Minibinder mutations against a Lactobacillaceae signal peptidase I

The starting design was a 75-residue minibinder that laid two helices across strands and loops of signal peptidase I from Lactobacillaceae, the enzyme that removes signal peptides from exported proteins. All structures here were modelled, and every statement about binding is a prediction drawn from them, not a measurement.

Target sequence: MFVFQIVKVDGTSMYPNLQNNEHVIVWKLGKIREDSVIVFNAYGVDKNNPNVQKNTKYVKRVIGMPGDTIEYKNNGDLYVNGKYQPQNYITKQQRTTGTLNLLLPEAKGVTLGTGKTFKVPDNAYFVLGDNRSDSNDSRYYGFVPKNKVVGVAKAPFWSKNHKLINDYQSAN

Starting design: QLSEEAQDELERKIDKAWAKLEKEFYKERAEVDEEELEELREEHEERMAEIAQEIYDEFVEEANSEEFHHHHHHH

Backbone model:
Amino acid sequence: MFVFQIVKVDGTSMYPNLQNNEHVIVWKLGKIREDSVIVFNAYGVDKNNPNVQKNTKYVKRVIGMPGDTIEYKNNGDLYVNGKYQPQNYITKQQRTTGTLNLLLPEAKGVTLGTGKTFKVPDNAYFVLGDNRSDSNDSRYYGFVPKNKVVGVAKAPFWSKNHKLINDYQSAN
Amino acid sequence: QLSEEAQDELERKIDKAWAKLEKEFYKERAEVDEEELEELREEHEERMAEIAQEIYDEFVEEANSEEFHHHHHHH
Repeated sequence: MFVFQIVKVDGTSMYPNLQNNEHVIVWKLGKIREDSVIVFNAYGVDKNNPNVQKNTKYVKRVIGMPGDTIEYKNNGDLYVNGKYQPQNYITKQQRTTGTLNLLLPEAKGVTLGTGKTFKVPDNAYFVLGDNRSDSNDSRYYGFVPKNKVVGVAKAPFWSKNHKLINDYQSAN
Repeated sequence: QLSEEAQDELERKIDKAWAKLEKEFYKERAEVDEEELEELREEHEERMAEIAQEIYDEFVEEANSEEFHHHHHHH
């Protein structure tokens, strides 16, 4: 049974921590936790995107685990279950750049902005790209179901920021 | 399904093997030019996946063997 797979990164949504055309090793049975980077099937998730094929895969960071309560404030501050998340895997500018106040029909149950909280469904994840200003993620298409997840992404050791992909843990 | 302890041990074994492969990669990197670098990287990412898979297979085989041994042997 093959539980490791190589996947090529297509796009800039995890820039600068993963570059376009970099390869990642996907651990299909890897434990997913807060701040894990995952690969998932975009088909049936990013439903209104004509560029999505049946085999299209996205790479994003898990910001909300099943059952988590999220507040993503206008100033870029992130709270998970009432706990501040420092987001040290991205710059301060990236935390405040991009969509921080949004209500889209396609992103059902996602409510961004100061004083607005939402809950991640029990069978899904809330995901964001590290390139917050240029990432098509849960802010636009909503939650990622567990059954769409391929596995945990591991960057090769020669990738510049591989520790921020492979080993990041929030200080708090 | 592996227990949390077994999963942690598996990850530690894989990390150790990848650290050894990293040392080998940078020794080889010093001996190739930029034209050869992409082939070297592709080769080593394949080795990372292969080594991790081998470690997983051995880990699961050991766990199944211990379960079978306990079930069929009474010492």

On the binder's first helix, L10, I14 and W18 covered target W27, F4, I25 and K154, while L21, E22 and F25 gathered around target F157. On the second, R41, H44 and M48 met the target's P156–W158 loop, and E45, A49, A52, Q53 and Y56 ran from target H23 to the N-terminal stretch and L29. Each trial mutated the template, meaning the best binder so far.

Trial 1, F25W/M48F, was predicted to bind worse. W25 kept the contacts with target F157 and W158, but F48 touched only target I25, where methionine had also reached P156 and F157. A rigid ring may span that surface less well.

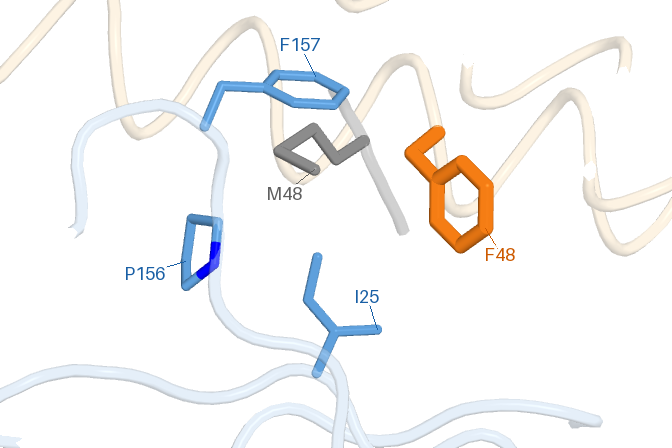
M48F beside target I25, P156 and F157, with the old side chain gray, the new one orange and target residues blue. Here and below, any dashes link polar atoms that lie close in one sampled model; the text counts only contacts that most of the models share.

Trial 2, L21Q/Q53V, came out far behind in the prediction. Q21 still lay against target F157. V53 touched target M1 and F4, but valine could not replace glutamine's hydrogen bonds to the backbone of target M1, V3 and F4, a likely source of the loss.

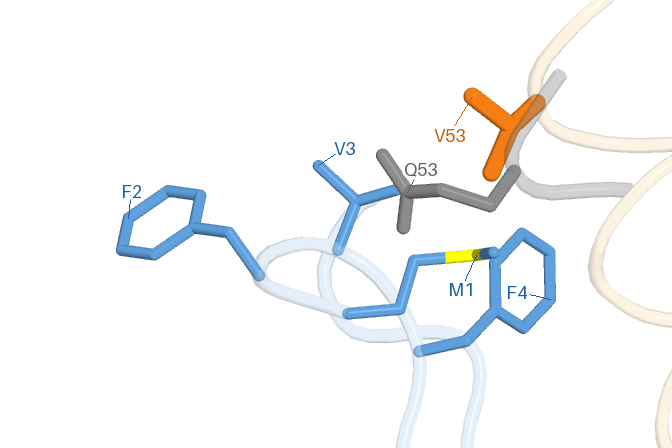
Q53V with target M1, F2, V3 and F4.

In trial 3, L10V/E11G lowered predicted affinity. The smaller V10 still met target W27, G11 gave up glancing contacts with target W27 and K31, and binder Q7 lost its hydrogen bond to the target L29 backbone. Glycine may also have loosened the first helix.

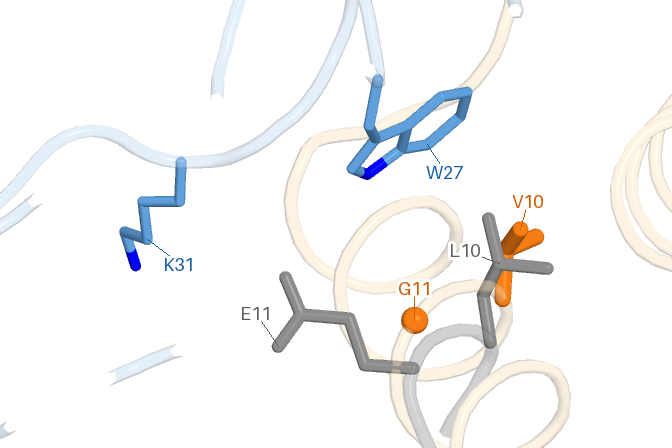
L10V/E11G near target W27 and K31.

Trial 4, L21Y/R41I, had a negative predicted effect. Y21 stayed on target F157 and I41 on target W158, and new contacts formed elsewhere, so the contacts did not explain the result.

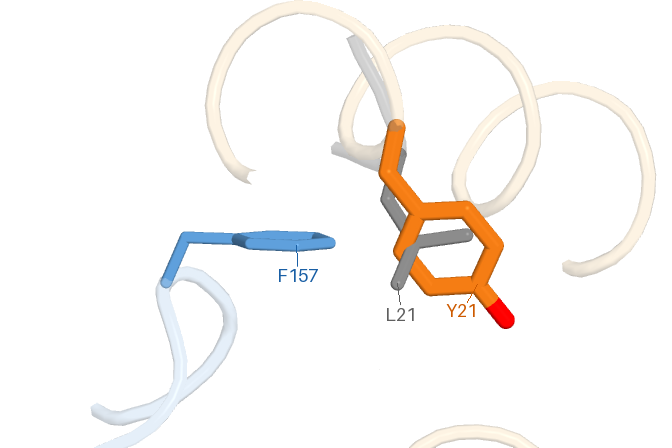
L21Y beside target F157.

Trial 5, M48I/Y56R, was predicted to destabilize the complex greatly. I48 kept target I25 and F157 but missed P156, while R56 kept target V3 but left L29. Branching at 48 and charge at 56 may both have fitted these nonpolar patches poorly.

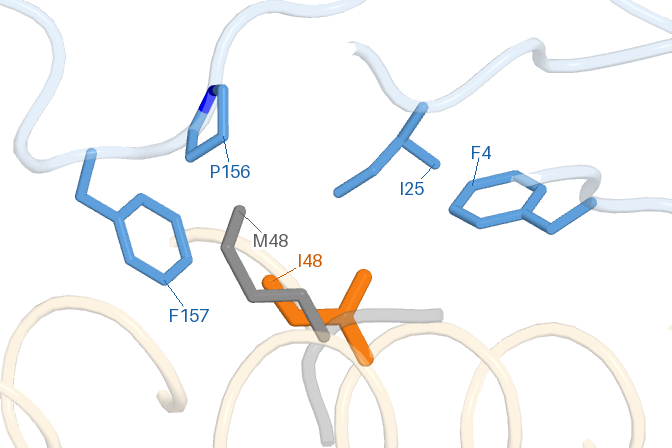
M48I with target F4, I25, P156 and F157.

In trial 6, A49F/Q53A gave much lower predicted affinity, and the binder could not be placed reliably. Phenylalanine may have crowded the spot where alanine met target I6, and A53 lacked the amide that had bonded to the target backbone.

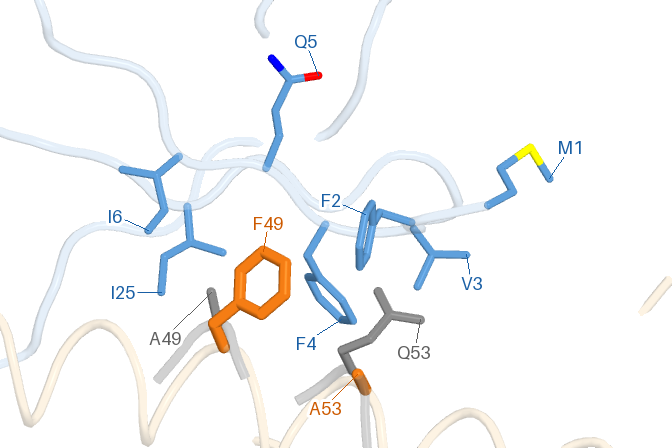
A49F/Q53A with target M1 through I6 and I25.

Trial 7, L21W/Y56N, was predicted to bind far worse. W21 reached target W158 as well as F157, and N56 left target L29 while hydrogen-bonding to the backbone of M1 and V3. The binder shifted, however, taking its F25 and R41 off target W158, which may have outweighed the gains.

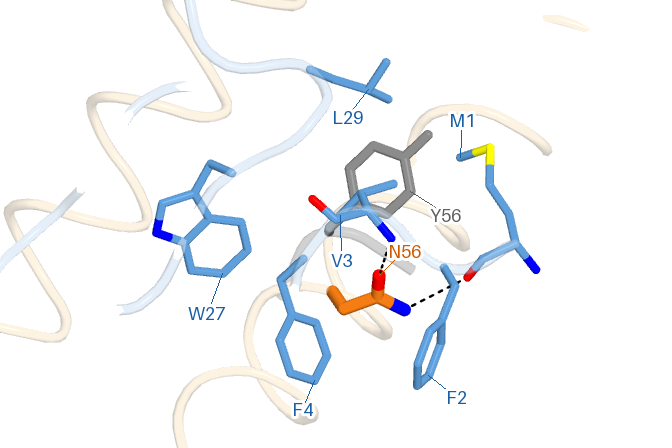
Y56N with target M1 through F4, W27 and L29.

Trial 8, E4Q/R41L, left predicted affinity about the same, and the starting design remained the template. Q4 traded the salt bridge to target K31 for a hydrogen bond, and L41 rested on target W158 as arginine had. Neither original charge appeared essential.

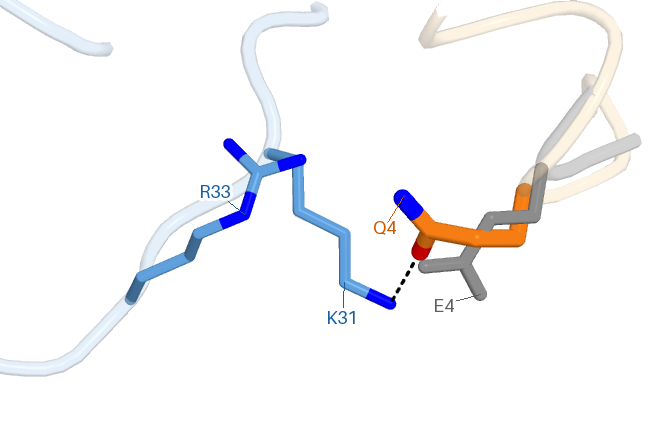
E4Q near target K31 and R33.

In trial 9, R41T/Y56D had a strongly negative predicted effect and yielded no dependable model of the complex. A short, charged aspartate was plausibly a poor substitute for the ring on target V3 and L29, though threonine's share near target W158 could not be separated.

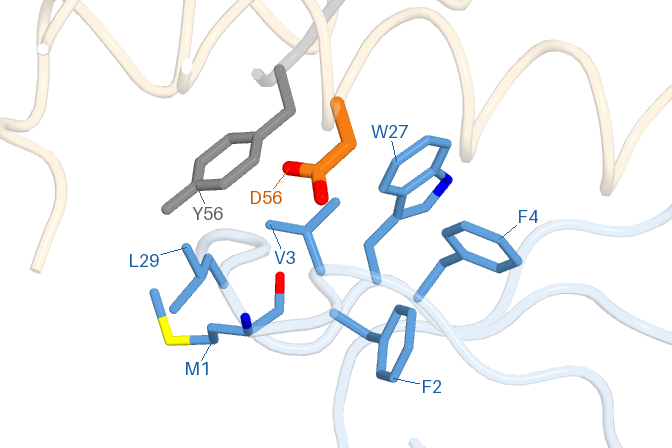
Y56D with target M1 through F4, W27 and L29.

Trial 10, E45P/A52V, fell far behind the template in the prediction. P45 touched target H23 and W158 but lost the hydrogen bond to H23, and V52 met target W27 instead of F4. Proline may have distorted the second helix, and valine may have been too bulky for alanine's place.

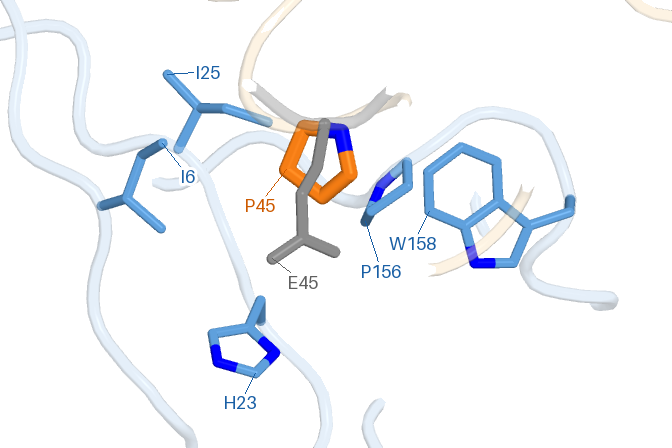
E45P with target I6, H23, I25, P156 and W158.

Trial 11, E45D/Y56E, was predicted to destabilize the complex severely, and the binder's placement was too uncertain to read contacts. Aspartate shortened the side chain that had reached target H23, while glutamate brought charge to a position that had faced nonpolar residues. Either could have contributed.

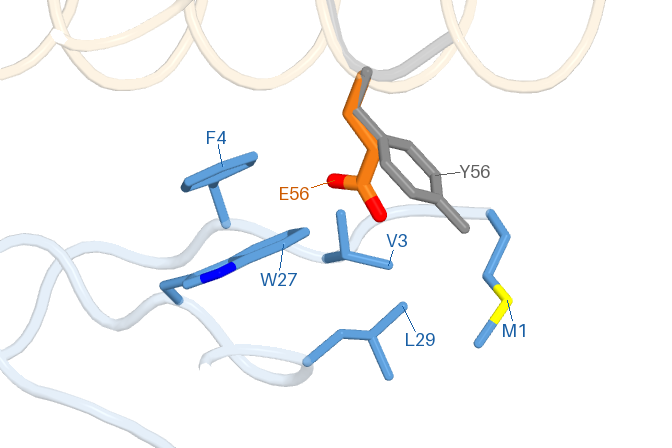
Y56E laid onto the earlier design's pose, with target M1, V3, F4, W27 and L29.

With L10K/Y26W in trial 12, predicted affinity was far lower. W26 settled on target W158, which tyrosine had only grazed, but binder L21 lost target F157. K10 still lay on target W27, where partly burying a charge may have been costly.

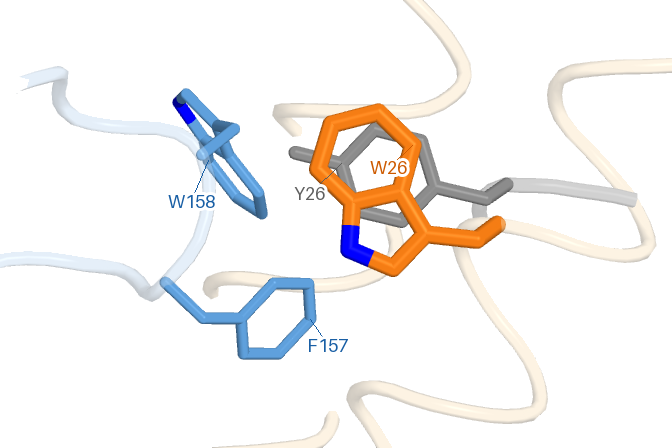
Y26W beside target F157 and W158.

Trial 13, H44Y/E46V, came out ahead in the prediction and became the template. Y44 lay against target W158, whereas histidine had met F157. V46, like glutamate before it, only brushed target I6. The new aromatic pairing was the likelier cause, but neither mutation was tested alone.

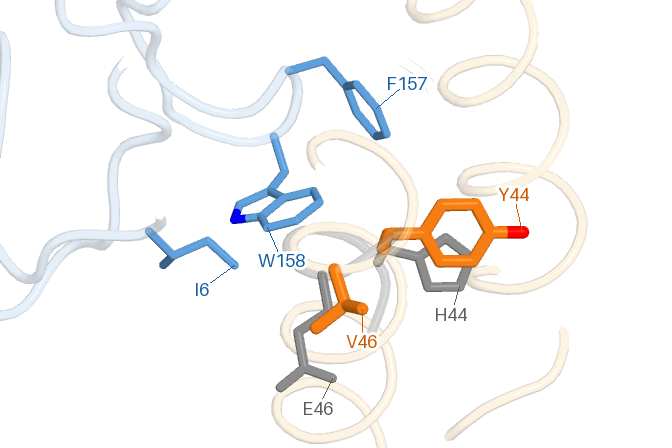
H44Y/E46V with target I6, F157 and W158.

Trial 14, I14V/E45R, was predicted to bind worse than this new template. Isoleucine had covered target F4 and W27, while the shorter V14 hardly reached F4. R45 added target I6 but lost the hydrogen bond to H23, and binder Q7 lost its bond to target L29. Thinner packing and missing hydrogen bonds may both have mattered.

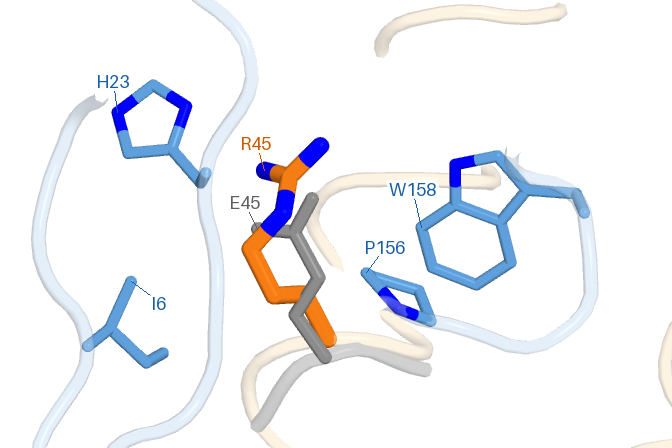
E45R with target I6, H23, P156 and W158.

In trial 15, D8W/E11D came out about level in the prediction and was not kept. Both positions lost their salt bridges to target R33. W8 found no lasting partner, while D11 hydrogen-bonded to target W27 and binder Y56 gained contact with that ring. The bridges seemed replaceable.

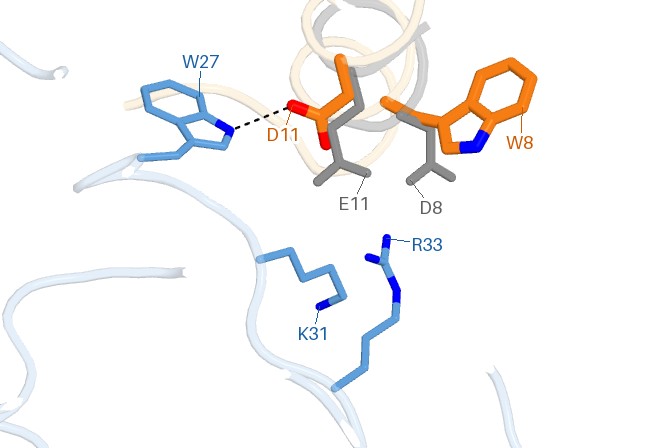
D8W/E11D near target W27, K31 and R33.

Trial 16, A49V/Y56H, was predicted to stabilize the complex, and both mutations were carried forward. V49 added target I25 to alanine's contact with I6, H56 kept target V3 but not L29, and binder D8 gained a salt bridge to target K31. Valine may have filled spare room while histidine preserved a flat ring, though their separate effects were unknown.

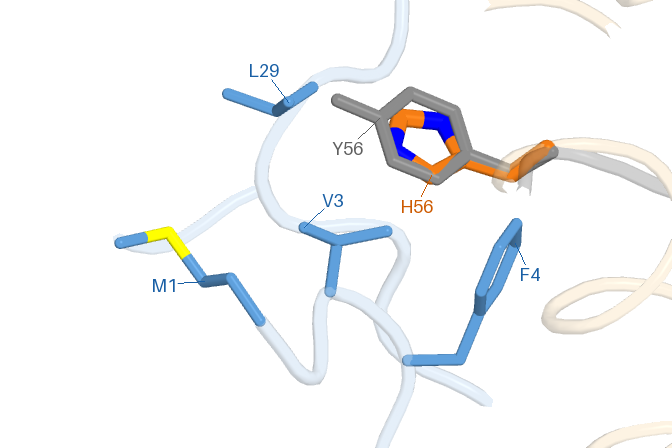
Y56H with target M1, V3, F4 and L29.

Trial 17, V49A/A52K, had a large negative predicted effect. A49 touched target F4 instead of I6 and I25, K52 met target W27 instead of F4, and binder I14 also lost target F4. As with A52V, a larger residue at 52 may have disrupted close packing.

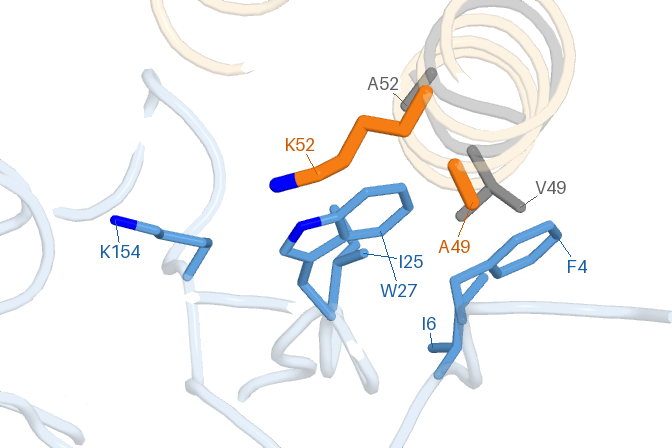
V49A/A52K with target F4, I6, I25, W27 and K154.

In trial 18, Q7M/R47K made little difference to predicted affinity and was not adopted. M7 exchanged the hydrogen bond to the target L29 backbone for contact with target W27, perhaps an even trade. Position 47 engaged the target steadily in neither form.

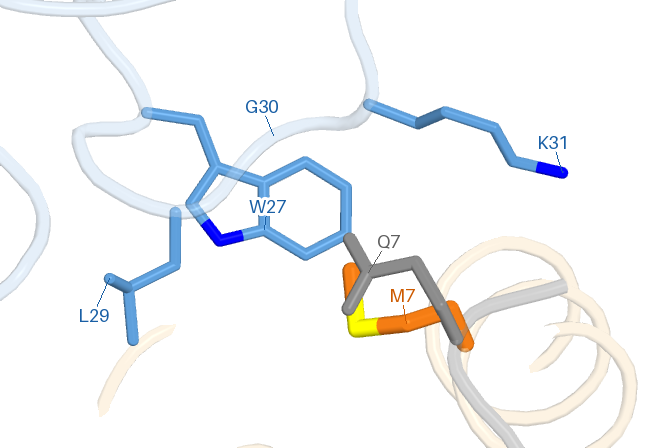
Q7M with target W27, L29, G30 and K31.

The best design overall came from trial 16. It carried H44Y/E46V/A49V/Y56H and was predicted to bind better than the start, with a confidently modelled interface.

Final design: QLSEEAQDELERKIDKAWAKLEKEFYKERAEVDEEELEELREEYEVRMVEIAQEIHDEFVEEANSEEFHHHHHHH

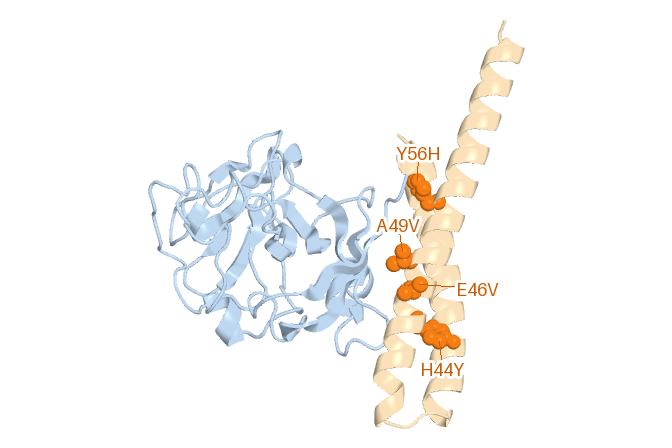
The final complex, with the target pale blue, the binder pale orange and side chains that differ from the start as orange spheres.

The predictions favored close nonpolar cover of two target regions, although paired mutations left each position's role an inference. On the strand surface formed by target F4, I6, I25 and W27, they favored binder L10 and I14, a modest branched residue at 49 and a small alanine at 52. Around the target's P156–W158 loop, they favored hydrophobic L21 and F25, an aromatic Y44 and a flexible M48. Binder Q53 and E45 supplied hydrogen bonds to the target's N-terminal backbone and H23, and an aromatic ring at 56 suited target V3. Binder positions 4, 7, 8, 41 and 47 each tolerated a substitution.

The predictions disfavored designs with glycine or proline at the helix positions tried, lysine at 10, a shorter residue at 14, a ring or branch at 48, added bulk at 52, lost hydrogen bonds at 45 or 53, or a nonaromatic polar or charged residue at 56.